Client: My target is the S1 RNA-binding domain-containing transcription accessory protein from Lactobacillales, possibly just one domain of it.

Target sequence: MNIGFETLKDIINALIQPGRDMRDSMSGPLLRKDVLSMEDLQAGMEIKGTVRNVLDFGAFVDIGVKQDGLVHISKLSPKFVKKPNDIVSVGEIVTVWIEQVDLQKGRISLTMIDPGESK

Starting nanobody, numbered sequentially: QVQLQESGGGLVQAGGSLKLSCTASGLTISDSDMGWFRQIARKKREFVASITGPRGYINYLDSVKGRFIISRDDAKNTLYLQMNSLKPEDTAVYYCAARPAAPFYGPGDAIIYWGQGTQVTVSS

The two are predicted to dock like this:
Amino acid sequence: MNIGFETLKDIINALIQPGRDMRDSMSGPLLRKDVLSMEDLQAGMEIKGTVRNVLDFGAFVDIGVKQDGLVHISKLSPKFVKKPNDIVSVGEIVTVWIEQVDLQKGRISLTMIDPGESK
Amino acid sequence: QVQLQESGGGLVQAGGSLKLSCTASGLTISDSDMGWFRQIARKKREFVASITGPRGYINYLDSVKGRFIISRDDAKNTLYLQMNSLKPEDTAVYYCAARPAAPFYGPGDAIIYWGQGTQVTVSS
């Protein structure tokens, strides 16, 4: 295998930095490492997630289940958002709340607007 | 077809007031992100104020806070901007903007509809 020195160094650093993996599973009061499927999600749950894709109508966020959730452009900020990329970028860690889980269609609706602080 | 019709612009002395209106057809403003933007000369359109979501979150450009008041009348499907203590630097074409919101994405979710604009001129 022809792996470059920086790639091997990154692999070694990940192996000796176990808190990074455990930190994702332990972050936030609602994030649990045993949330493994969409059936475990409930509306109002607060979860840290990673932005995986940014489209014109919103952002897809990996929240630790098999299916990414969608933050619609109207849910990225209480401000009038013109483009999702003005608010979020791919790879960014964001705080989201579950709005709705559609098990039949396999869709998860998320908001980045804190439901407890709006007004 | 979505249409936004602005009115209420004009010429006013510094320190004066104007109230802008934007009547919408083809969309329901209580189900939309609504906002006012302005364009000064050759600059990009600048955000002024918005009222978003069914709960009506309100945001203002810092330089207009305390002077401008955004509101809406859902029964008339009309957005307003009360502009008080006007300054010459508020001179601009003011545009109404609307984006319908939906719980899940659809073909029109990213589209912003704009009015034709109304001129506000504040003389010193």

Consultant: All structures and effects on binding here are a model's predictions, not measurements.

Client: I only have budget for candidates predicted to improve binding. Does F104L with Y105H qualify?

Consultant: It doesn't; predicted binding is about flat. In the binder's CDR3, F104 lies against target Q100, R107 and S109, and Y105 against target L70. Neither smaller replacement keeps a steady contact. Binder A102 and A110 pick up target H72 and F57, which may compensate. The starting design remains the current lead.

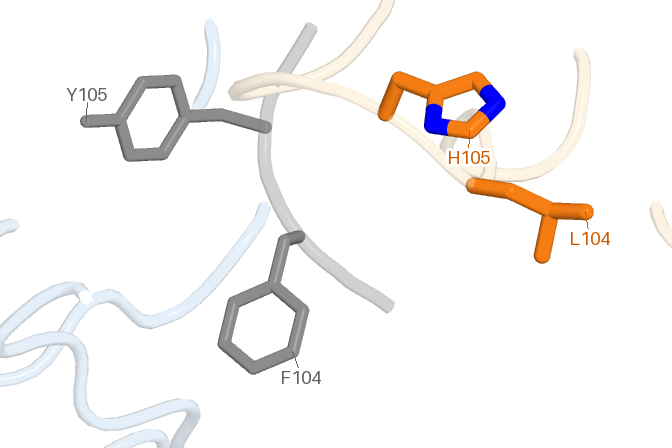
F104L and Y105H, overlaid with no target residue near enough to draw; close-ups show old side chains in gray, new ones in orange and target residues in blue. Each close-up shows one of several predicted models, with close polar atoms joined by dashes; the discussion ignores those that don't recur across predictions.

Client: Can D109L out-bind the current lead?

Consultant: No, it roughly ties in the prediction. D109 in CDR3 rests against target H72 and hydrogen-bonds to it. Leucine's side chain cannot form that bond and only grazes H72, while binder A110 gains contact with target F57. The bond seems dispensable here, but the lead keeps D109.

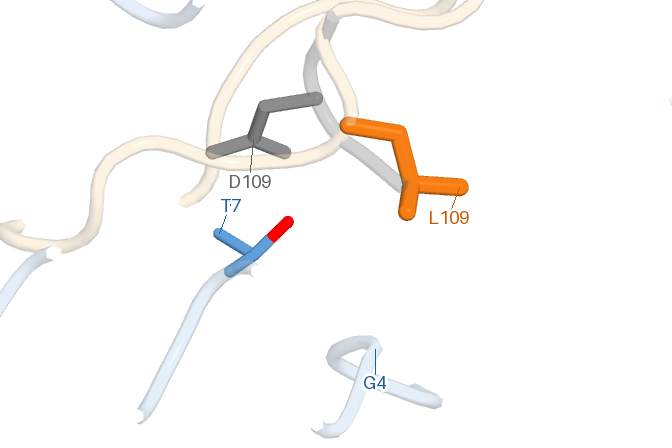
D109L, with the old binder overlaid on the new pose and target G4 and T7 drawn.

Client: Relative to the current lead, is T52L a tighter or a looser binder?

Consultant: Looser, by prediction. T52 in CDR2 hydrogen-bonds to the backbone of target P78 and touches target F80. With leucine, the binder has no reliable placement. Losing the hydroxyl and adding bulk plausibly spoils a close fit.

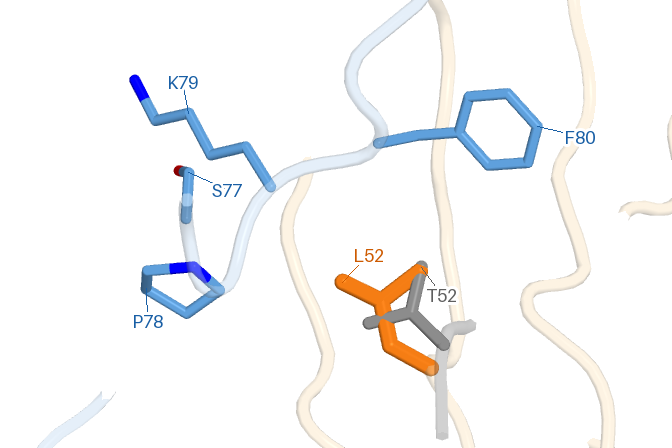
T52L beside target S77, P78, K79 and F80.

Client: Does D33L earn a place in my budget?

Consultant: It doesn't; predicted binding falls sharply. D33 in CDR1 also sits against target F80. Leucine might seem a natural partner for an aromatic ring, yet the complex becomes too uncertain to read. The site may need aspartate's polarity or charge.

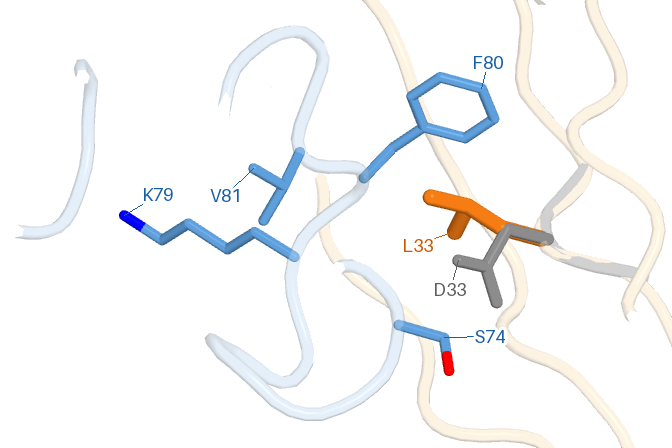
D33L overlaid on the earlier pose, with target S74, K79, F80 and V81.

Client: Can R99H with Y105L beat the current lead?

Consultant: No, it is predicted to fall short. R99 in CDR3 lies along target I73 and hydrogen-bonds to the backbone of target V81, while Y105 covers target L70. The candidate has no dependable pose. Histidine may lack arginine's reach, but I cannot separate the two substitutions.

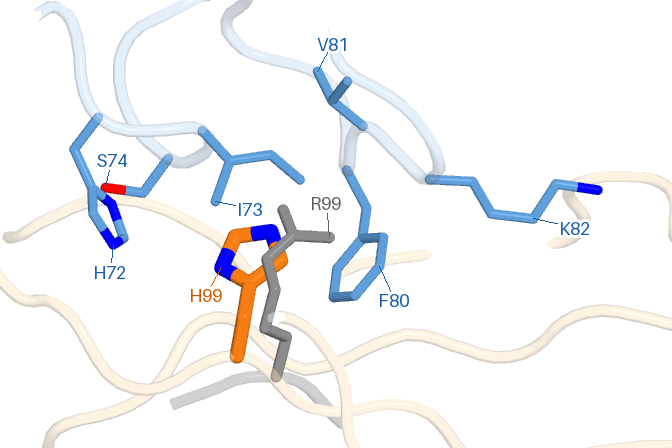
R99H among target H72, I73, S74, F80, V81 and K82.

Client: Is F104L alone tighter or looser than the current lead?

Consultant: Tighter, the model predicts, so it becomes the current lead. Leucine gives up the ring's contacts with target Q100, R107 and S109. However, binder P103 now meets target H72, and Y105 hydrogen-bonds to target S109. Removing the ring may let the loop settle better. Since the first candidate only tied, Y105H apparently cancels this benefit.

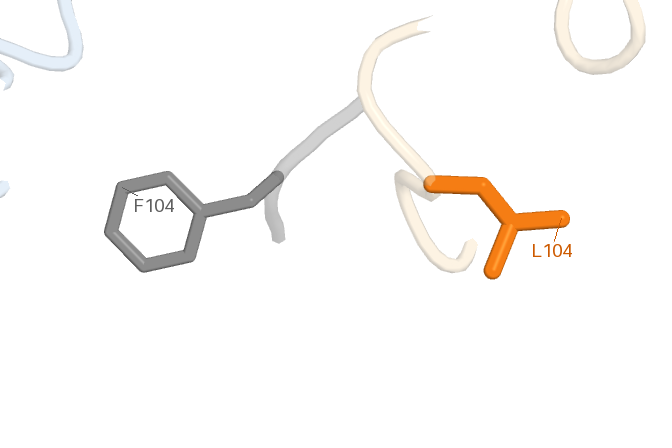
F104L, with the old binder overlaid on the new pose and no target residue within drawing range.

Client: Does L104Q on that background qualify for funding?

Consultant: It qualifies; predicted binding goes up, and the current lead now carries Q104. Neither leucine nor glutamine holds a steady contact with the target, so contacts don't explain the gain. A polar side chain may simply suit an exposed loop position.

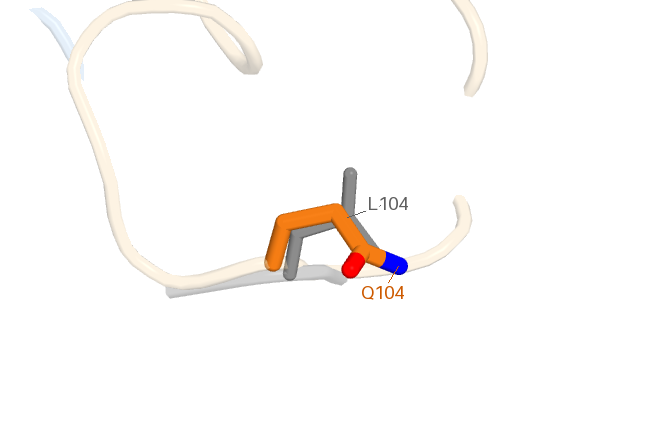
L104Q, with no target residue close enough to show.

Client: Can P100R outdo the current lead?

Consultant: No, its predicted binding is weaker. P100 in CDR3 has no lasting target contact. Arginine only brushes target H72, although binder R99 gains contact with target F80. Proline restricts the backbone, so its value may lie in shaping the loop.

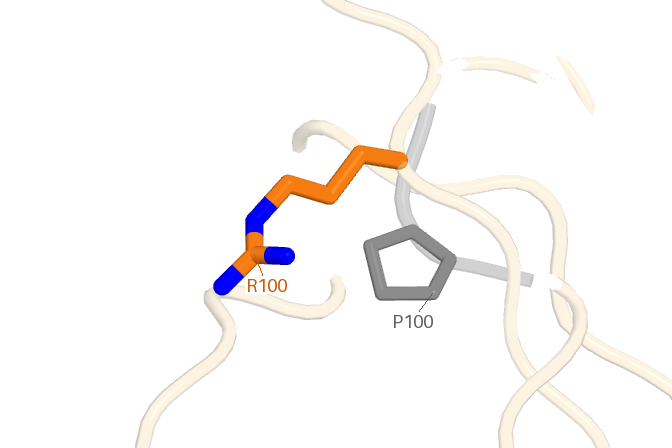
P100R, with no target residue near enough to appear.

Client: What about A101R with P107V, tighter or looser?

Consultant: Much looser, as modelled. In CDR3, A101 grazes target H72 and S74, and P107 grazes target F57. Arginine leans more firmly on S74, while valine skims target F57 and L70. Binder A97 and A110 gain contacts with target F80 and F57, but binder D109 loses H72, hydrogen bond included. Since D109L was tolerated earlier, I suspect a broader disturbance of the loop, from either substitution or both.

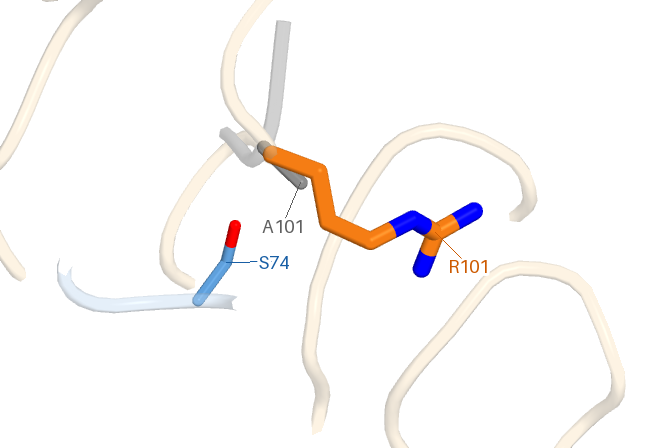
A101R next to target S74.

Client: Is Y105K worth my budget?

Consultant: It isn't; predicted binding drops steeply. In the current lead, Y105 rests against target L70 and R107. Lysine loses L70 and hardly reaches target R107 and S109, and a new contact between binder A110 and target F57 doesn't make up for it. Lysine lacks the broad ring, and its positive charge is probably unwelcome near the target's arginine.

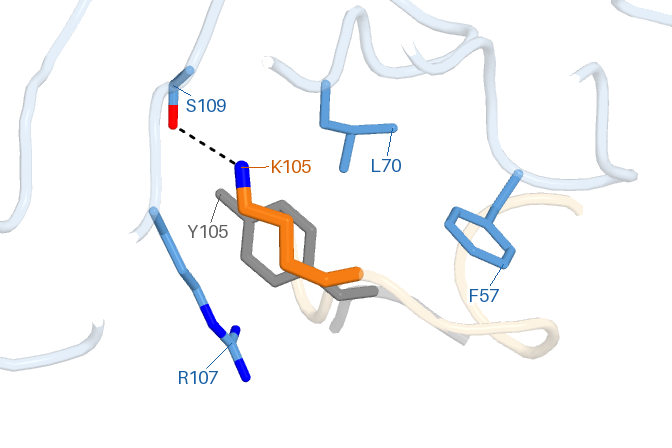
Y105K with target F57, L70, R107 and S109.

Client: Can Y105N out-bind the current lead?

Consultant: No, it falls short in the prediction. Asparagine keeps contact with target L70 but loses target R107. It is neutral, so charge cannot be the whole story at this position. Tyrosine's ring probably spans both neighbors in a way a small amide cannot.

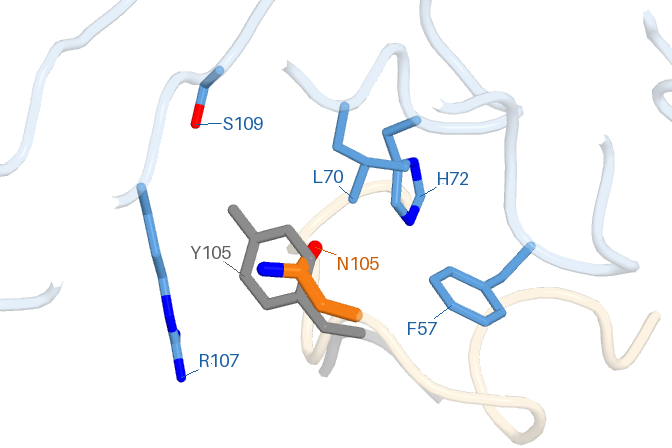
Y105N with target F57, L70, H72, R107 and S109.

Client: Is Y105E with A110N a tighter or a looser binder?

Consultant: Far looser, by prediction. Glutamate trades target L70 and R107 for a salt bridge with target K105. At CDR3 position 110, asparagine keeps alanine's contact with target D56 and adds a hydrogen bond to its backbone. Binder A102 and P107 gain target H72 and F57, but binder D109 loses its hold on H72. The new polar bonds seem not to repay what is lost, though I cannot assign blame to one substitution.

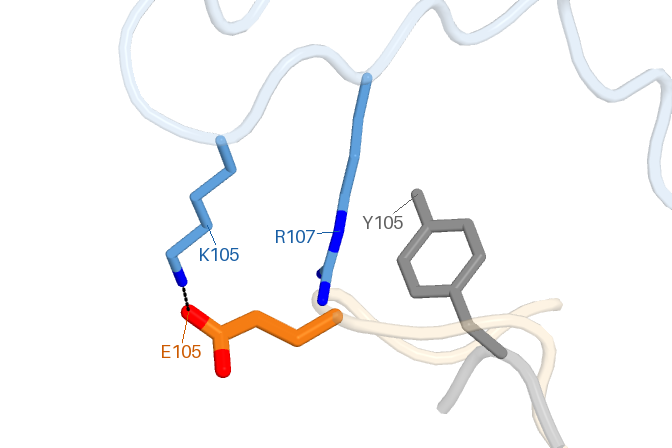
Y105E, with the old binder overlaid on the new pose and target K105 and R107 drawn.

Client: Does G106S with A110P qualify?

Consultant: It doesn't; predicted binding goes down a long way. G106 in CDR3 lightly touches target F57, and A110 sits against target D56. With both replaced, the model finds no trustworthy arrangement. Both substitutions restrict the backbone, and proline also removes an amide hydrogen, so the loop may no longer fit. Either could be responsible.

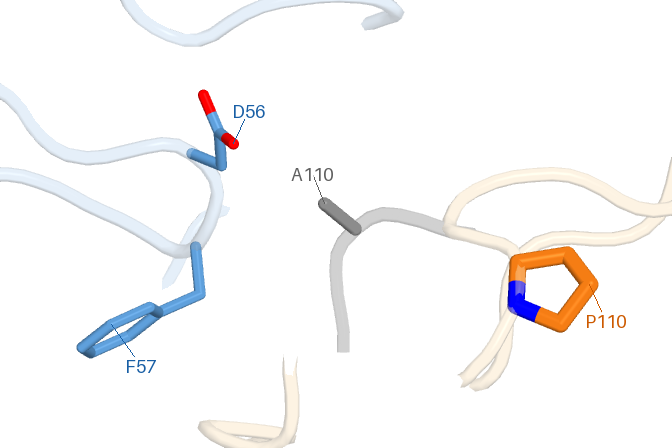
A110P overlaid on the earlier pose, with target D56 and F57.

Client: Can G35T with I112V surpass the current lead?

Consultant: No, it is predicted to fall far short. G35 in CDR1 just reaches target F80, and I112 in CDR3 presses against target F80 and K82. The candidate's placement is uncertain. Threonine may crowd F80, and the shorter valine may cover it less well, but the effects are not separable.

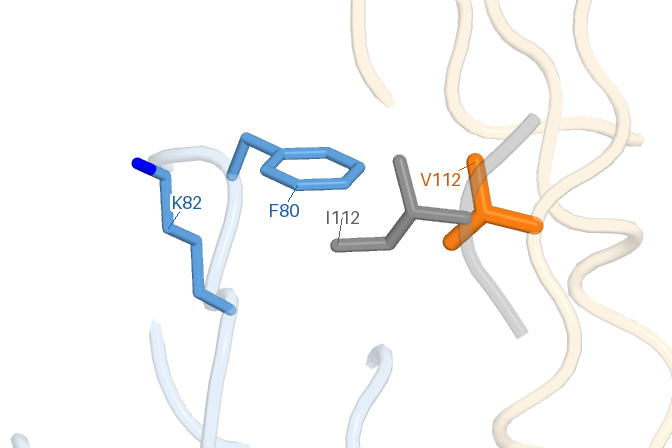
I112V beside target F80 and K82.

Client: Is D31T with G106D tighter or looser than the current lead?

Consultant: Tighter, in the prediction, and both substitutions join the current lead. Position 31 in CDR1 has no steady target contact before or after. D106 only grazes target F57, as glycine did, while binder Y105 gains contact with target H72. A subtle loop adjustment could be the reason, but neither substitution can take the credit alone.

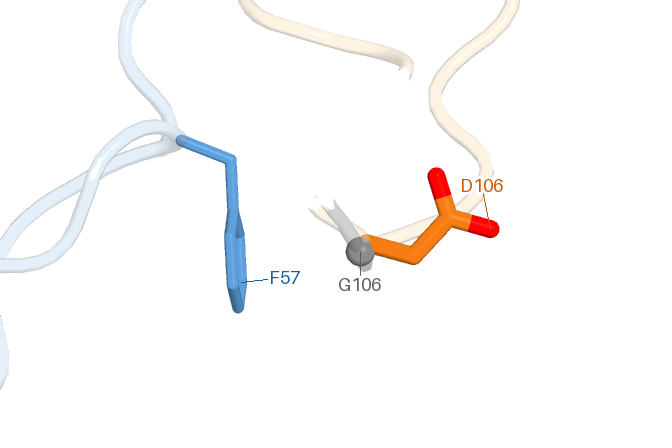
G106D near target F57.

Client: Does D33N with I111T make my budget?

Consultant: It doesn't; predicted binding goes down. N33 keeps aspartate's contact with target F80 and adds a hydrogen bond to the backbone of target S74. Position 111 in CDR3 stays clear of the target either way. Binder T52 and A102 gain contact with target P78 and H72, and Q104 bonds to target Q100. Against that, binder N59 loses its bond to the P78 backbone, P103 leaves H72, and Y105 leaves target L70. Those losses may outweigh the gains, whichever substitution causes them.

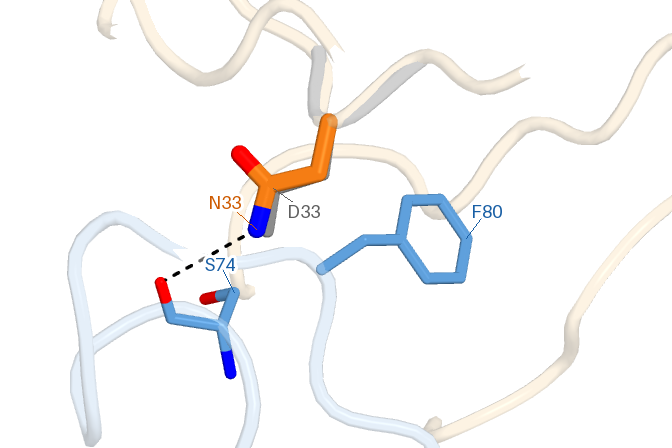
D33N, with the old binder overlaid on the new pose and target S74 and F80 drawn.

Client: Which design comes out best overall?

Consultant: The one carrying D31T, F104Q and G106D. Its predicted binding is far better than the start's, with moderate confidence in the interface.

Final sequence: QVQLQESGGGLVQAGGSLKLSCTASGLTISTSDMGWFRQIARKKREFVASITGPRGYINYLDSVKGRFIISRDDAKNTLYLQMNSLKPEDTAVYYCAARPAAPQYDPGDAIIYWGQGTQVTVSS

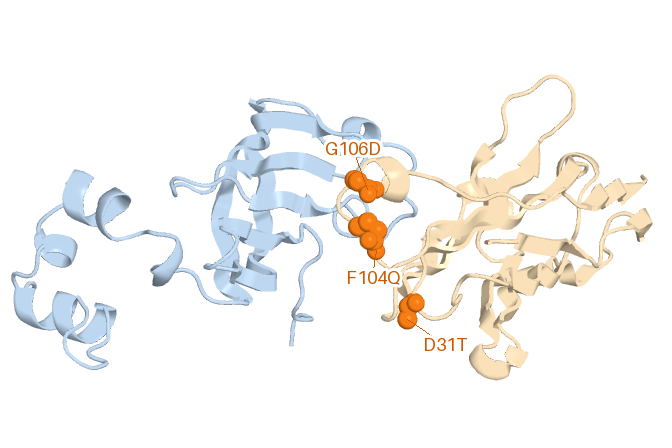
The final complex, with the target pale blue, the binder pale orange and side chains that differ from the start as orange spheres.

Client: What does this target want from a binder?

Consultant: The predictions favor a close fit around target F80, supplied by binder D33, F37, S50, T52 and I112, with F37 and I112 also meeting target K82. They favor polar side chains that reach the target's backbone: T52 and N59 to P78, R99 to V81, and R55 to P115. Binder Y57 adds an aromatic surface against target P78 and I113.

On the neighboring patch, they favor tyrosine at binder 105, against target L70 and H72. Compact P103, P107 and A110 meet target H72, F57 and D56 respectively. Binder D109 bonds to H72, though leucine there tied. At binder 104, polar glutamine is preferred to leucine, and leucine to phenylalanine, despite the lost contacts.

They argue against leucine at binder 33 or 52, arginine in place of P100, and lysine or asparagine at 105. They also give no reason to chase an extra hydrogen bond or salt bridge at the expense of the existing fit.